A helical surface rich in valine and alanine offers a binder little to grip, and the glutamine at its edge needs hydrogen-bond partners if it is to be taken out of water. This is the problem posed by a site on a transcriptional regulator, and the binder facing it is an antibody Fv. All structures and outcomes here are computed predictions, not laboratory measurements.

Target sequence: MKPQTMEAATAARKLGIHLPAAPEEFRDRDISRTELDELTANPPEWLRTLRADGPHPRDVVSRKLGVSNSGLARGGVTEALTTAEIKALLVSTPQWLVVERATQAAVRAENARVKRRDADRAARARD

Starting design: VH: QVQLQESGPGLVKPSETLSLTCTVSGFSMVKFMLHWVRQAPGKGLEWLGVIVNLVYINYNTPFTSRLTISVDTSKNQFSLKLSSVTAADTAVYYCARAGDLAFQHWGQGTLVTVSS VL: EIVLTQSPDFQSVTPKEKVTITCRASQSVNKFLHWYQQKPDQSPKLLIKHASTLESGIPSRFSGSGSGTDFTLTINSLEAEDAATYYCQQSQLFPDTFGQGTKLEIK

Here is the predicted structure of the unmutated complex.
């Protein structure tokens, strides 16, 4: 009988946390599916704190700032950021952030329009 | 093939409104930052303002009460109006496009003289 | 507002020599510092973007370095056509600002 396990990095991605900031006993071993489910259902204090305060992984940072991963890199943000650092960026509004948020909003608006168009075409084709 | 071209009156009387238009070609205005910059004779470059994604506008602080930037997408144009001009507003006016926060493309510039 | 101070204001230089122009920002602009060349009666021309990235079509004798507050434009073997005024510009925060300019003349 063998338990299903995953690398700690995979479990951290599923939990939305920055692996290097997790406790040693989490980041230094494989994580079972059962453990992941327990952590998800009943998050311990270290997980609740890490999710709330960060430092957050870059994919979480980009989502919280409303930019793409490539936009984050163009802005010179190459590392994990805390919630406080993300809020500071949203308050100070550097030019790169203004531009990348506007660009990403335009991309989302265009994708939504195309999706509606394709759905309309599919509906008409059934006739 | 990217082009920007300023146009408008070269002479404006004090207290009147300076009005310039930048006509663009070879790119979609919604995808870039579109700037106005001026240069008084013998002086350095002065940033006036920007429109980003056709909705976000920022003006340099001294100009916030006098400056309007607007866009007409159907004509591929964006415009500058500067009210209540004085001789201090005499300058060459440039429009410029930034795609990476740097001004990669500039118009040729147009001199506007404010004189009685 | 971020103030950019260039040095020197003016320099007379001999062809083939190395020229260094500095730009100091009043606060960090990270990498968002750009260099322009302007010849008389012409529009500015972008040379270097993001501190050190050479713009397409610009001769390799031009280079840029620095980050944060201290930046340098280097012309490595000056040519006669490089006589011009040079400006730094920051795009970290609105409003965009320019340095006061550095005029290069050929001896």
């Amino acid at each position: 009988m063998k338990p299903q396990t995953m690398e700690a990095a995979t479990a951290a991605r599923k939990l939305g946390i920055h692996l290097p900031a997790a406790p040693e006993e989490f980041r230094d071993r494989d994580i079972s599916r059962t453990e992941l489910d327990e952590l998800t259902a009943n998050p311990p204090e270290w997980l609740r704190t890490l999710r709330a305060d960060g430092p957050h992984p870059r994919d979480v940072v980009s989502r919280k700032l409303g930019v793409s991963n490539s936009g984050l890199a163009r802005g010179g943000v190459t590392e994990a950021l805390t919630t406080a650092e993300i809020k500071a960026l949203l308050v100070s509004t550097p030019q790169w952030l203004v531009v990348e948020r506007a660009t990403q909003a335009a991309v989302r608006a265009e994708n939504a329009r195309v999706k509606r168009r394709d759905a309309d075409r599919a509906a008409r084709a059934r006739d | 093939q990217v082009q920007l071209q300023e146009s408008g009156p070269g002479l404006v009387k004090p207290s009147e409104t300076l009005s310039l238009t930048c006509t663009v070609s070879g790119f979609s205005m919604v995808k870039f930052m579109l700037h106005w910059v001026r240069q008084a004779p013998g002086k350095g470059l002065e940033w006036l303002g920007v429109i980003v994604n056709l909705v976000y506008i920022n003006y340099n602080t001294p100009f916030t009460s006098r400056l309007t930037i607007s866009v007409d997408t159907s004509k591929n144009q964006f415009s500058l109006k500067l009210s209540s001009v004085t001789a201090a507003d005499t300058a060459v006016y440039y429009c410029a496009r930034a795609g990476d926060l740097a001004f990669q493309h500039w118009g040729q510039g147009t001199l506007v003289t404010v004189s009685s | 507002e971020i103030v950019l101070t260039q040095s020197p204001d003016f320099q007379s230089v001999t062809p083939k020599e190395k020229v260094t122009i500095t730009c100091r920002a009043s606060q960090s602009v990270n990498k968002f510092l750009h260099w322009y060349q302007q010849k008389p009666d012409q529009s500015p021309k972008l040379l270097i973007k993001h501190a050190s990235t050479l713009e397409s079509g610009i001769p390799s004798r031009f280079s840029g370095s620095g980050s944060g507050t201290d930046f340098t434009l280097t012309i490595n073997s000056l040519e006669a056509e490089d006589a011009a005024t040079y400006y730094c510009q920051q795009s970290q925060l609105f409003p965009d600002t320019f340095g006061q300019g550095t005029k290069l003349e050929i001896k």

The prefixes H: and L: mark the binder's heavy and light chains, each numbered sequentially, and target residues have no prefix. At the start, the third light-chain loop surrounds Gln95, L:Phe32 and H:Leu101 lie against Trp96, and other heavy-chain residues cover Val98, Val99 and Ala102. Each trial modifies the current lead, initially this starting design.

The first trial is H:Leu101Ile/L:Leu93Tyr/L:Phe94Val. H:Leu101 touches Gln95 and Trp96, L:Leu93 rests on Pro94 and makes a backbone hydrogen bond to Gln95, and L:Phe94 covers Gln95 and Val98. Bearing these substitutions, the binder is predicted to bind far less strongly. No reliable pose emerges, so the loss cannot be traced to any one edit or contact.

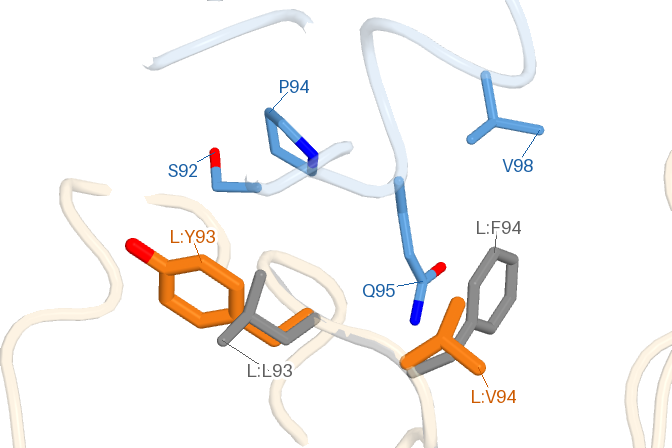
L:Leu93Tyr/L:Phe94Val laid onto the earlier pose near Ser92, Pro94, Gln95 and Val98, with old side chains gray, new ones orange and target residues blue. These views use one predicted model apiece and draw its polar contacts as dashes; some don't hold up in repeat predictions, and the text doesn't count them.

L:Phe94Asn replaces only the ring that covers Gln95 and Val98. This variant is predicted to be a far worse binder than the current lead. Its placement is uncertain, but a small polar amide probably cannot supply the broad nonpolar face of phenylalanine.

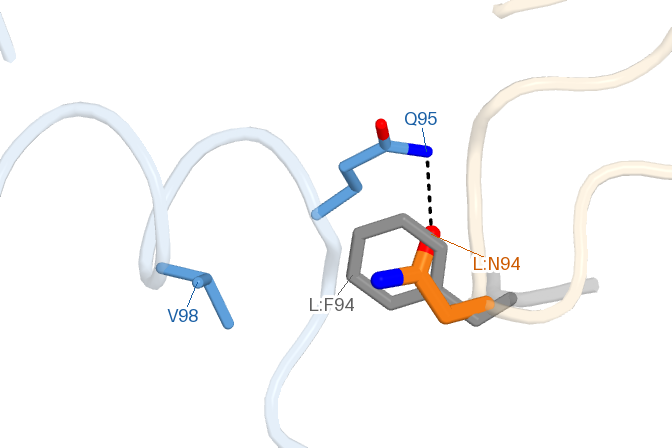
L:Phe94Asn beside Gln95 and Val98.

L:Asp96Tyr puts an aromatic ring in place of a carboxylate that hydrogen-bonds to Gln95. The change is expected to hurt binding severely. There is no dependable structure to inspect, though tyrosine may be too large for the space beside the glutamine.

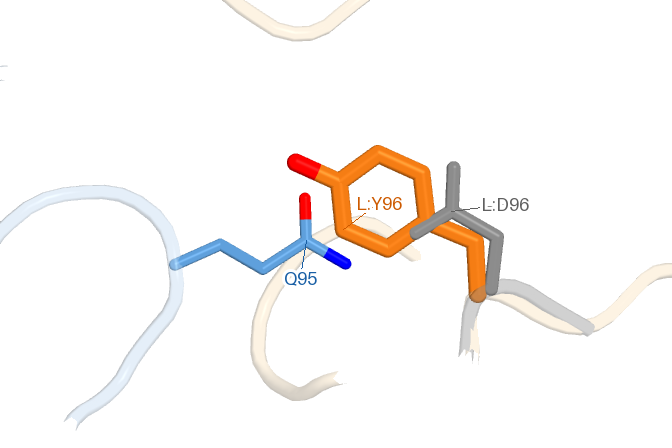
L:Asp96Tyr laid onto the earlier pose beside Gln95.

L:Ser91Leu/L:Phe94Thr/L:Asp96Asn alters three neighbors of Gln95: the serine grazes it, the phenylalanine covers it along with Val98, and the aspartate hydrogen-bonds to it. Of the two designs, the better predicted binder is by far the current lead. The variant has no trustworthy pose. Losing the ring is a plausible cause, given L:Phe94Asn, but the trial does not separate its edits.

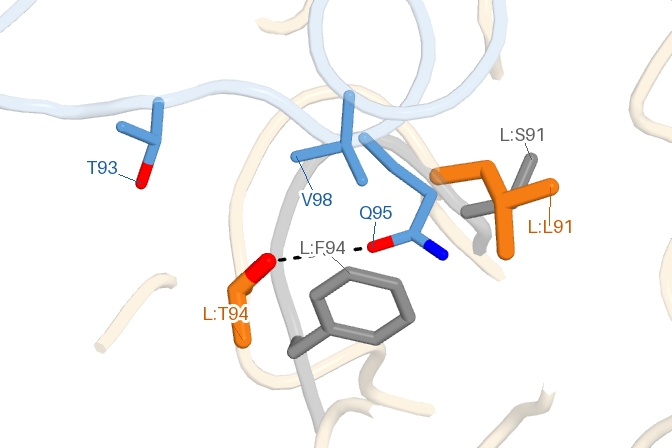
L:Ser91Leu/L:Phe94Thr near Thr93, Gln95 and Val98.

L:Asp96Arg reverses the charge on the side chain bonded to Gln95. In the prediction, this edit greatly weakens binding, and the complex has no settled arrangement. Arginine and tyrosine differ in charge but are both much larger than aspartate, which suggests a size limit.

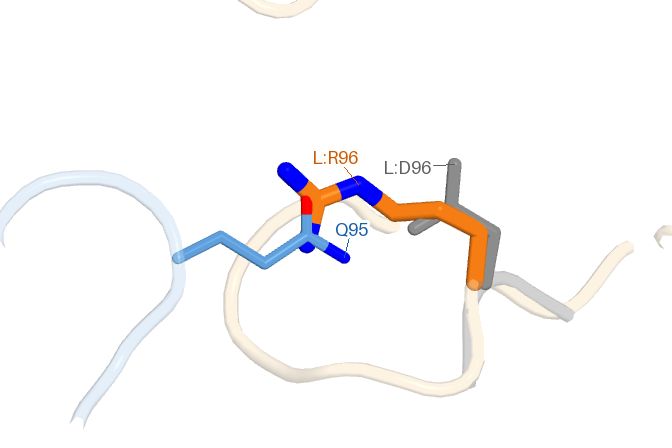
L:Asp96Arg superimposed on the earlier pose, next to Gln95.

L:Leu93His changes the residue that rests on Pro94 and makes a backbone hydrogen bond to Gln95. Judged against the current lead, it confers no clear change in predicted binding. Histidine still meets Pro94, the backbone bond drops out, and H:Asn53 gains a hydrogen bond to Thr103. Covering the proline apparently does not require leucine.

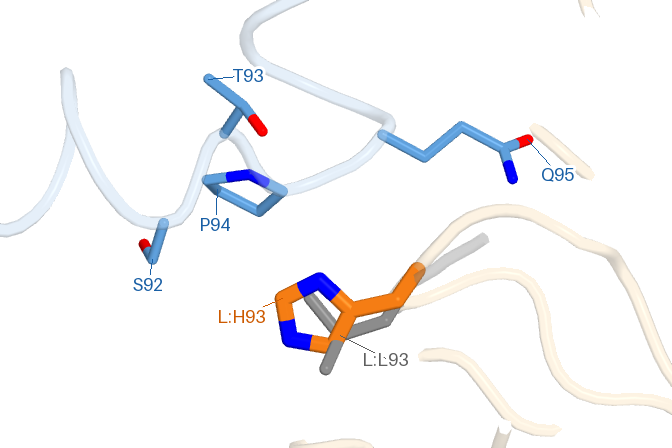
L:Leu93His alongside Ser92, Thr93, Pro94 and Gln95.

H:Val52Ile/L:Leu93Phe enlarges two nonpolar residues, which touch Val99 and Pro94 respectively. With these substitutions, the binder is modelled to bind about as strongly as before. Isoleucine stays on Val99, while phenylalanine spreads across Ser92, Thr93 and Pro94. The wider coverage brings no evident benefit, and the starting design remains the current lead.

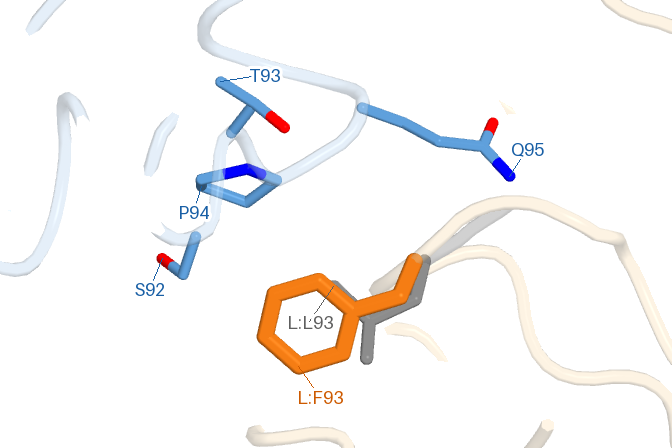
L:Leu93Phe with the target stretch from Ser92 to Gln95.

L:Asp96Asn, now alone, turns the carboxylate bonded to Gln95 into an amide. The variant is a better predicted binder and becomes the current lead. The hydrogen bond persists, H:Asn53 bonds to Thr103, and H:Leu101 reaches Val99, although L:Leu93 eases off Pro94. Asparagine keeps the size of aspartate, can both donate and accept hydrogen bonds, and probably costs less to bury because it is neutral. Its earlier appearance in a poor triple shows how companion edits can mask a useful one.

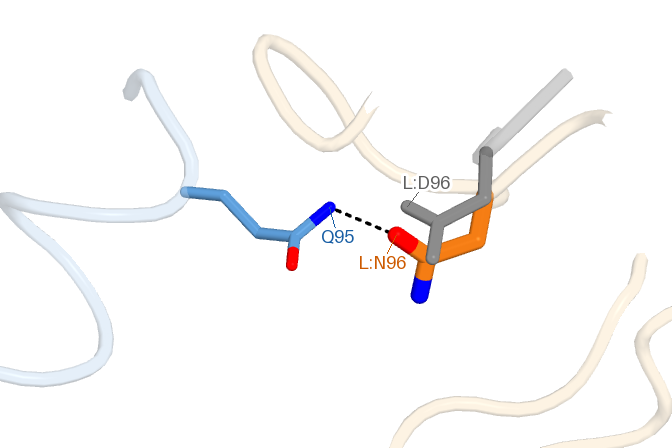
L:Asp96Asn facing Gln95.

H:Met33Leu/H:Asn53Ala changes a methionine lying on Val99 and the asparagine bonded to Thr103. The pair helps computed binding and is carried forward. Leucine keeps the Val99 contact, and alanine only brushes Ala102, Thr103 and Ala106. A backbone hydrogen bond to Gln95 also passes from L:Leu93 to L:Ser91. A small nonpolar residue may suit this alanine-rich stretch of helix, but either edit could account for the gain.

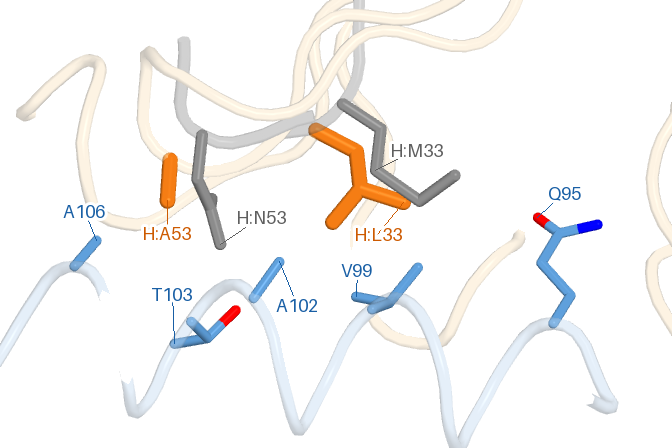
H:Met33Leu/H:Asn53Ala near Val99, Ala102, Thr103 and Ala106.

H:Val55Lys/H:Asp100Tyr/L:Ser91Phe replaces a valine grazing Ala106, an aspartate just reaching Arg74, and the serine with the backbone bond to Gln95. Between this variant and the current lead, the prediction strongly favors the current lead. Lysine skims Ala109, tyrosine lies against Arg74 and Glu100, and phenylalanine presses on Gln95 while keeping the backbone bond. These contacts do not explain the loss, though removing a negative charge near Arg74 may contribute.

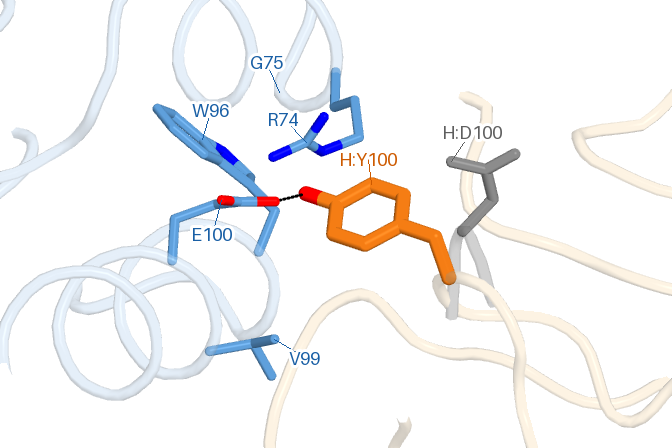
H:Asp100Tyr among Arg74, Gly75, Trp96, Val99 and Glu100.

H:Val52Ile/L:Leu93Asn edits the valine on Val99 and a leucine now only loosely touching Ser92 through Gln95. Together they leave predicted binding about as it is, so neither is kept. Isoleucine holds Val99, asparagine hydrogen-bonds to the backbone of Ser92 and Thr93, and H:Tyr56 loses its contact with Val98. The new bonds may do little more than replace bonds to water.

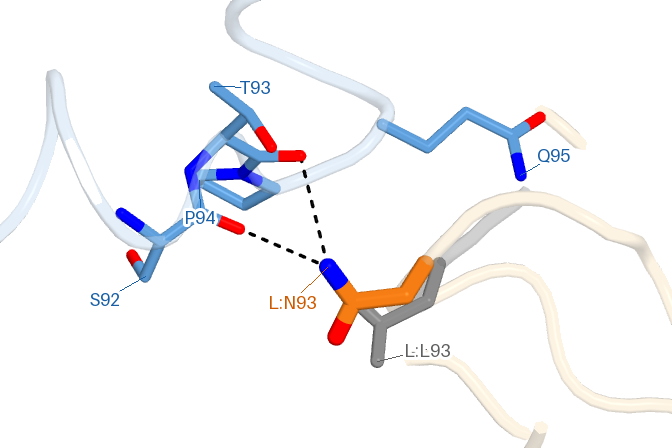
L:Leu93Asn beside Ser92, Thr93, Pro94 and Gln95.

H:Leu33Val/H:Leu54Asn/H:Gly99Val shortens a side chain lying on Val99 and changes two residues that have no consistent target contact. Judged against the current lead, the combination confers improved predicted binding and is adopted. H:Val33 only grazes Val99, and the other two still make no lasting contact. Elsewhere, H:Val30 meets Glu110 and H:Lys31 settles on Thr103 and Val107, while H:Tyr56 leaves Ala102. The effect seems indirect, perhaps a repositioning of the first heavy-chain loop, and no single edit can be credited.

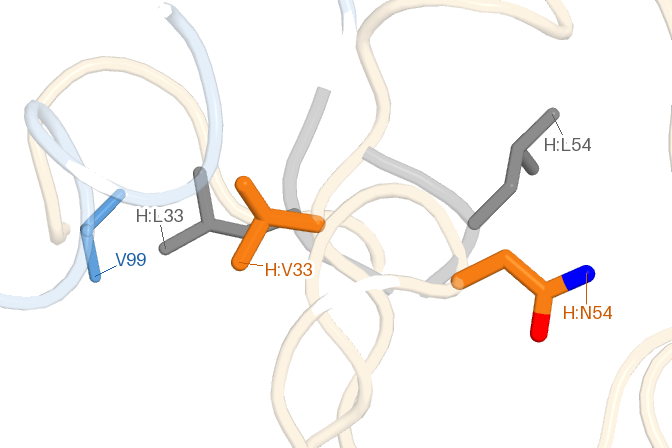
H:Leu33Val/H:Leu54Asn shown with the target's Val99.

H:Tyr56Phe removes the hydroxyl from a ring resting on Val98. Bearing this substitution, the binder is expected to bind with essentially unchanged strength, and the current lead stands. Phenylalanine makes the same contact, suggesting that the hydroxyl adds little.

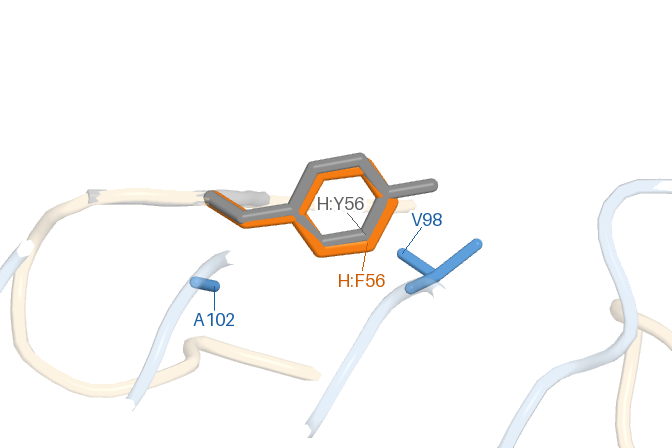
H:Tyr56Phe near Val98 and Ala102.

H:Lys31Leu removes the charge from a residue lying across Thr103 and Val107. The variant is predicted to be about as good a binder as the current lead and is set aside. Leucine keeps Val107 and trades Thr103 for Ala106. Lysine probably contributes through its hydrocarbon stem, which leucine can imitate.

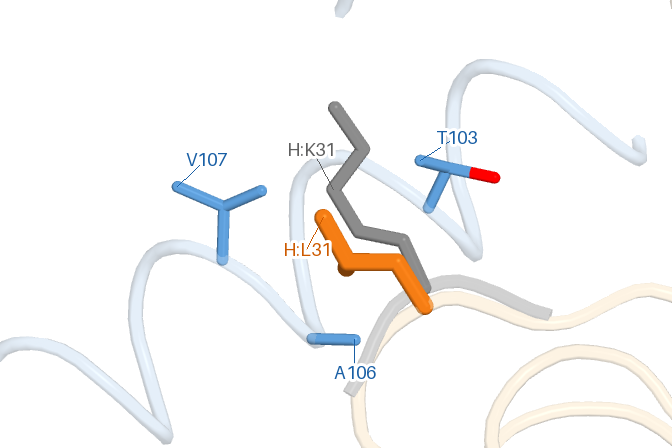
H:Lys31Leu with Thr103, Ala106 and Val107.

H:Lys31Arg/H:Tyr56Phe changes both the lysine on Thr103 and Val107 and the tyrosine on Val98. The pair is roughly neutral for modelled binding and is not retained. Both new residues keep the old contacts, as might be expected when a long stem and an aromatic ring are preserved.

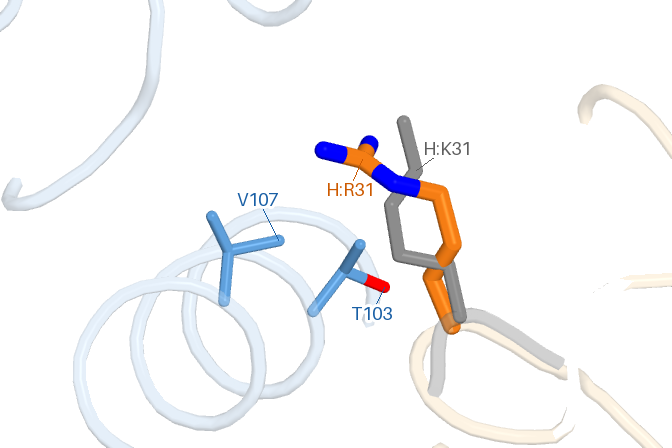
H:Lys31Arg beside Thr103 and Val107.

The best design overall carries H:Met33Val/H:Asn53Ala/H:Leu54Asn/H:Gly99Val/L:Asp96Asn. It is predicted to bind far better than the start, with a confidently modelled interface.

Final design: VH: QVQLQESGPGLVKPSETLSLTCTVSGFSMVKFVLHWVRQAPGKGLEWLGVIVANVYINYNTPFTSRLTISVDTSKNQFSLKLSSVTAADTAVYYCARAVDLAFQHWGQGTLVTVSS VL: EIVLTQSPDFQSVTPKEKVTITCRASQSVNKFLHWYQQKPDQSPKLLIKHASTLESGIPSRFSGSGSGTDFTLTINSLEAEDAATYYCQQSQLFPNTFGQGTKLEIK

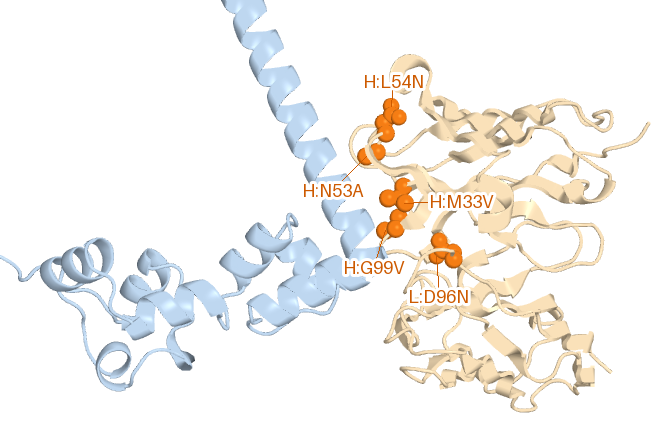
The final complex, with the target pale blue, the binder pale orange and side chains that differ from the start as orange spheres.

For this target, the predictions favor enclosing Gln95 with backbone hydrogen bonds from L:Ser91 and L:Gln92 and a compact neutral amide at L:96. Around them, they favor nonpolar cover: L:Phe94 over Gln95 and Val98, L:Phe32 over Gly75 and Trp96, and H:Leu101 across Gln95, Trp96 and Val99. Farther along the helix, the favored design uses an aromatic ring at H:56, aliphatic residues at H:30, H:52 and H:55, alanine at H:53 and a side chain with a hydrocarbon stretch at H:31, while H:Asp100 forms a salt bridge with Arg74.

The predictions argue against bulky residues at L:96 and against giving up the ring at L:94. Enlarging L:Ser91 or replacing H:Asp100 or H:Leu101 also looks risky, though that evidence comes only from combined edits. L:93 accepts varied side chains, with little predicted gain from adding contacts there.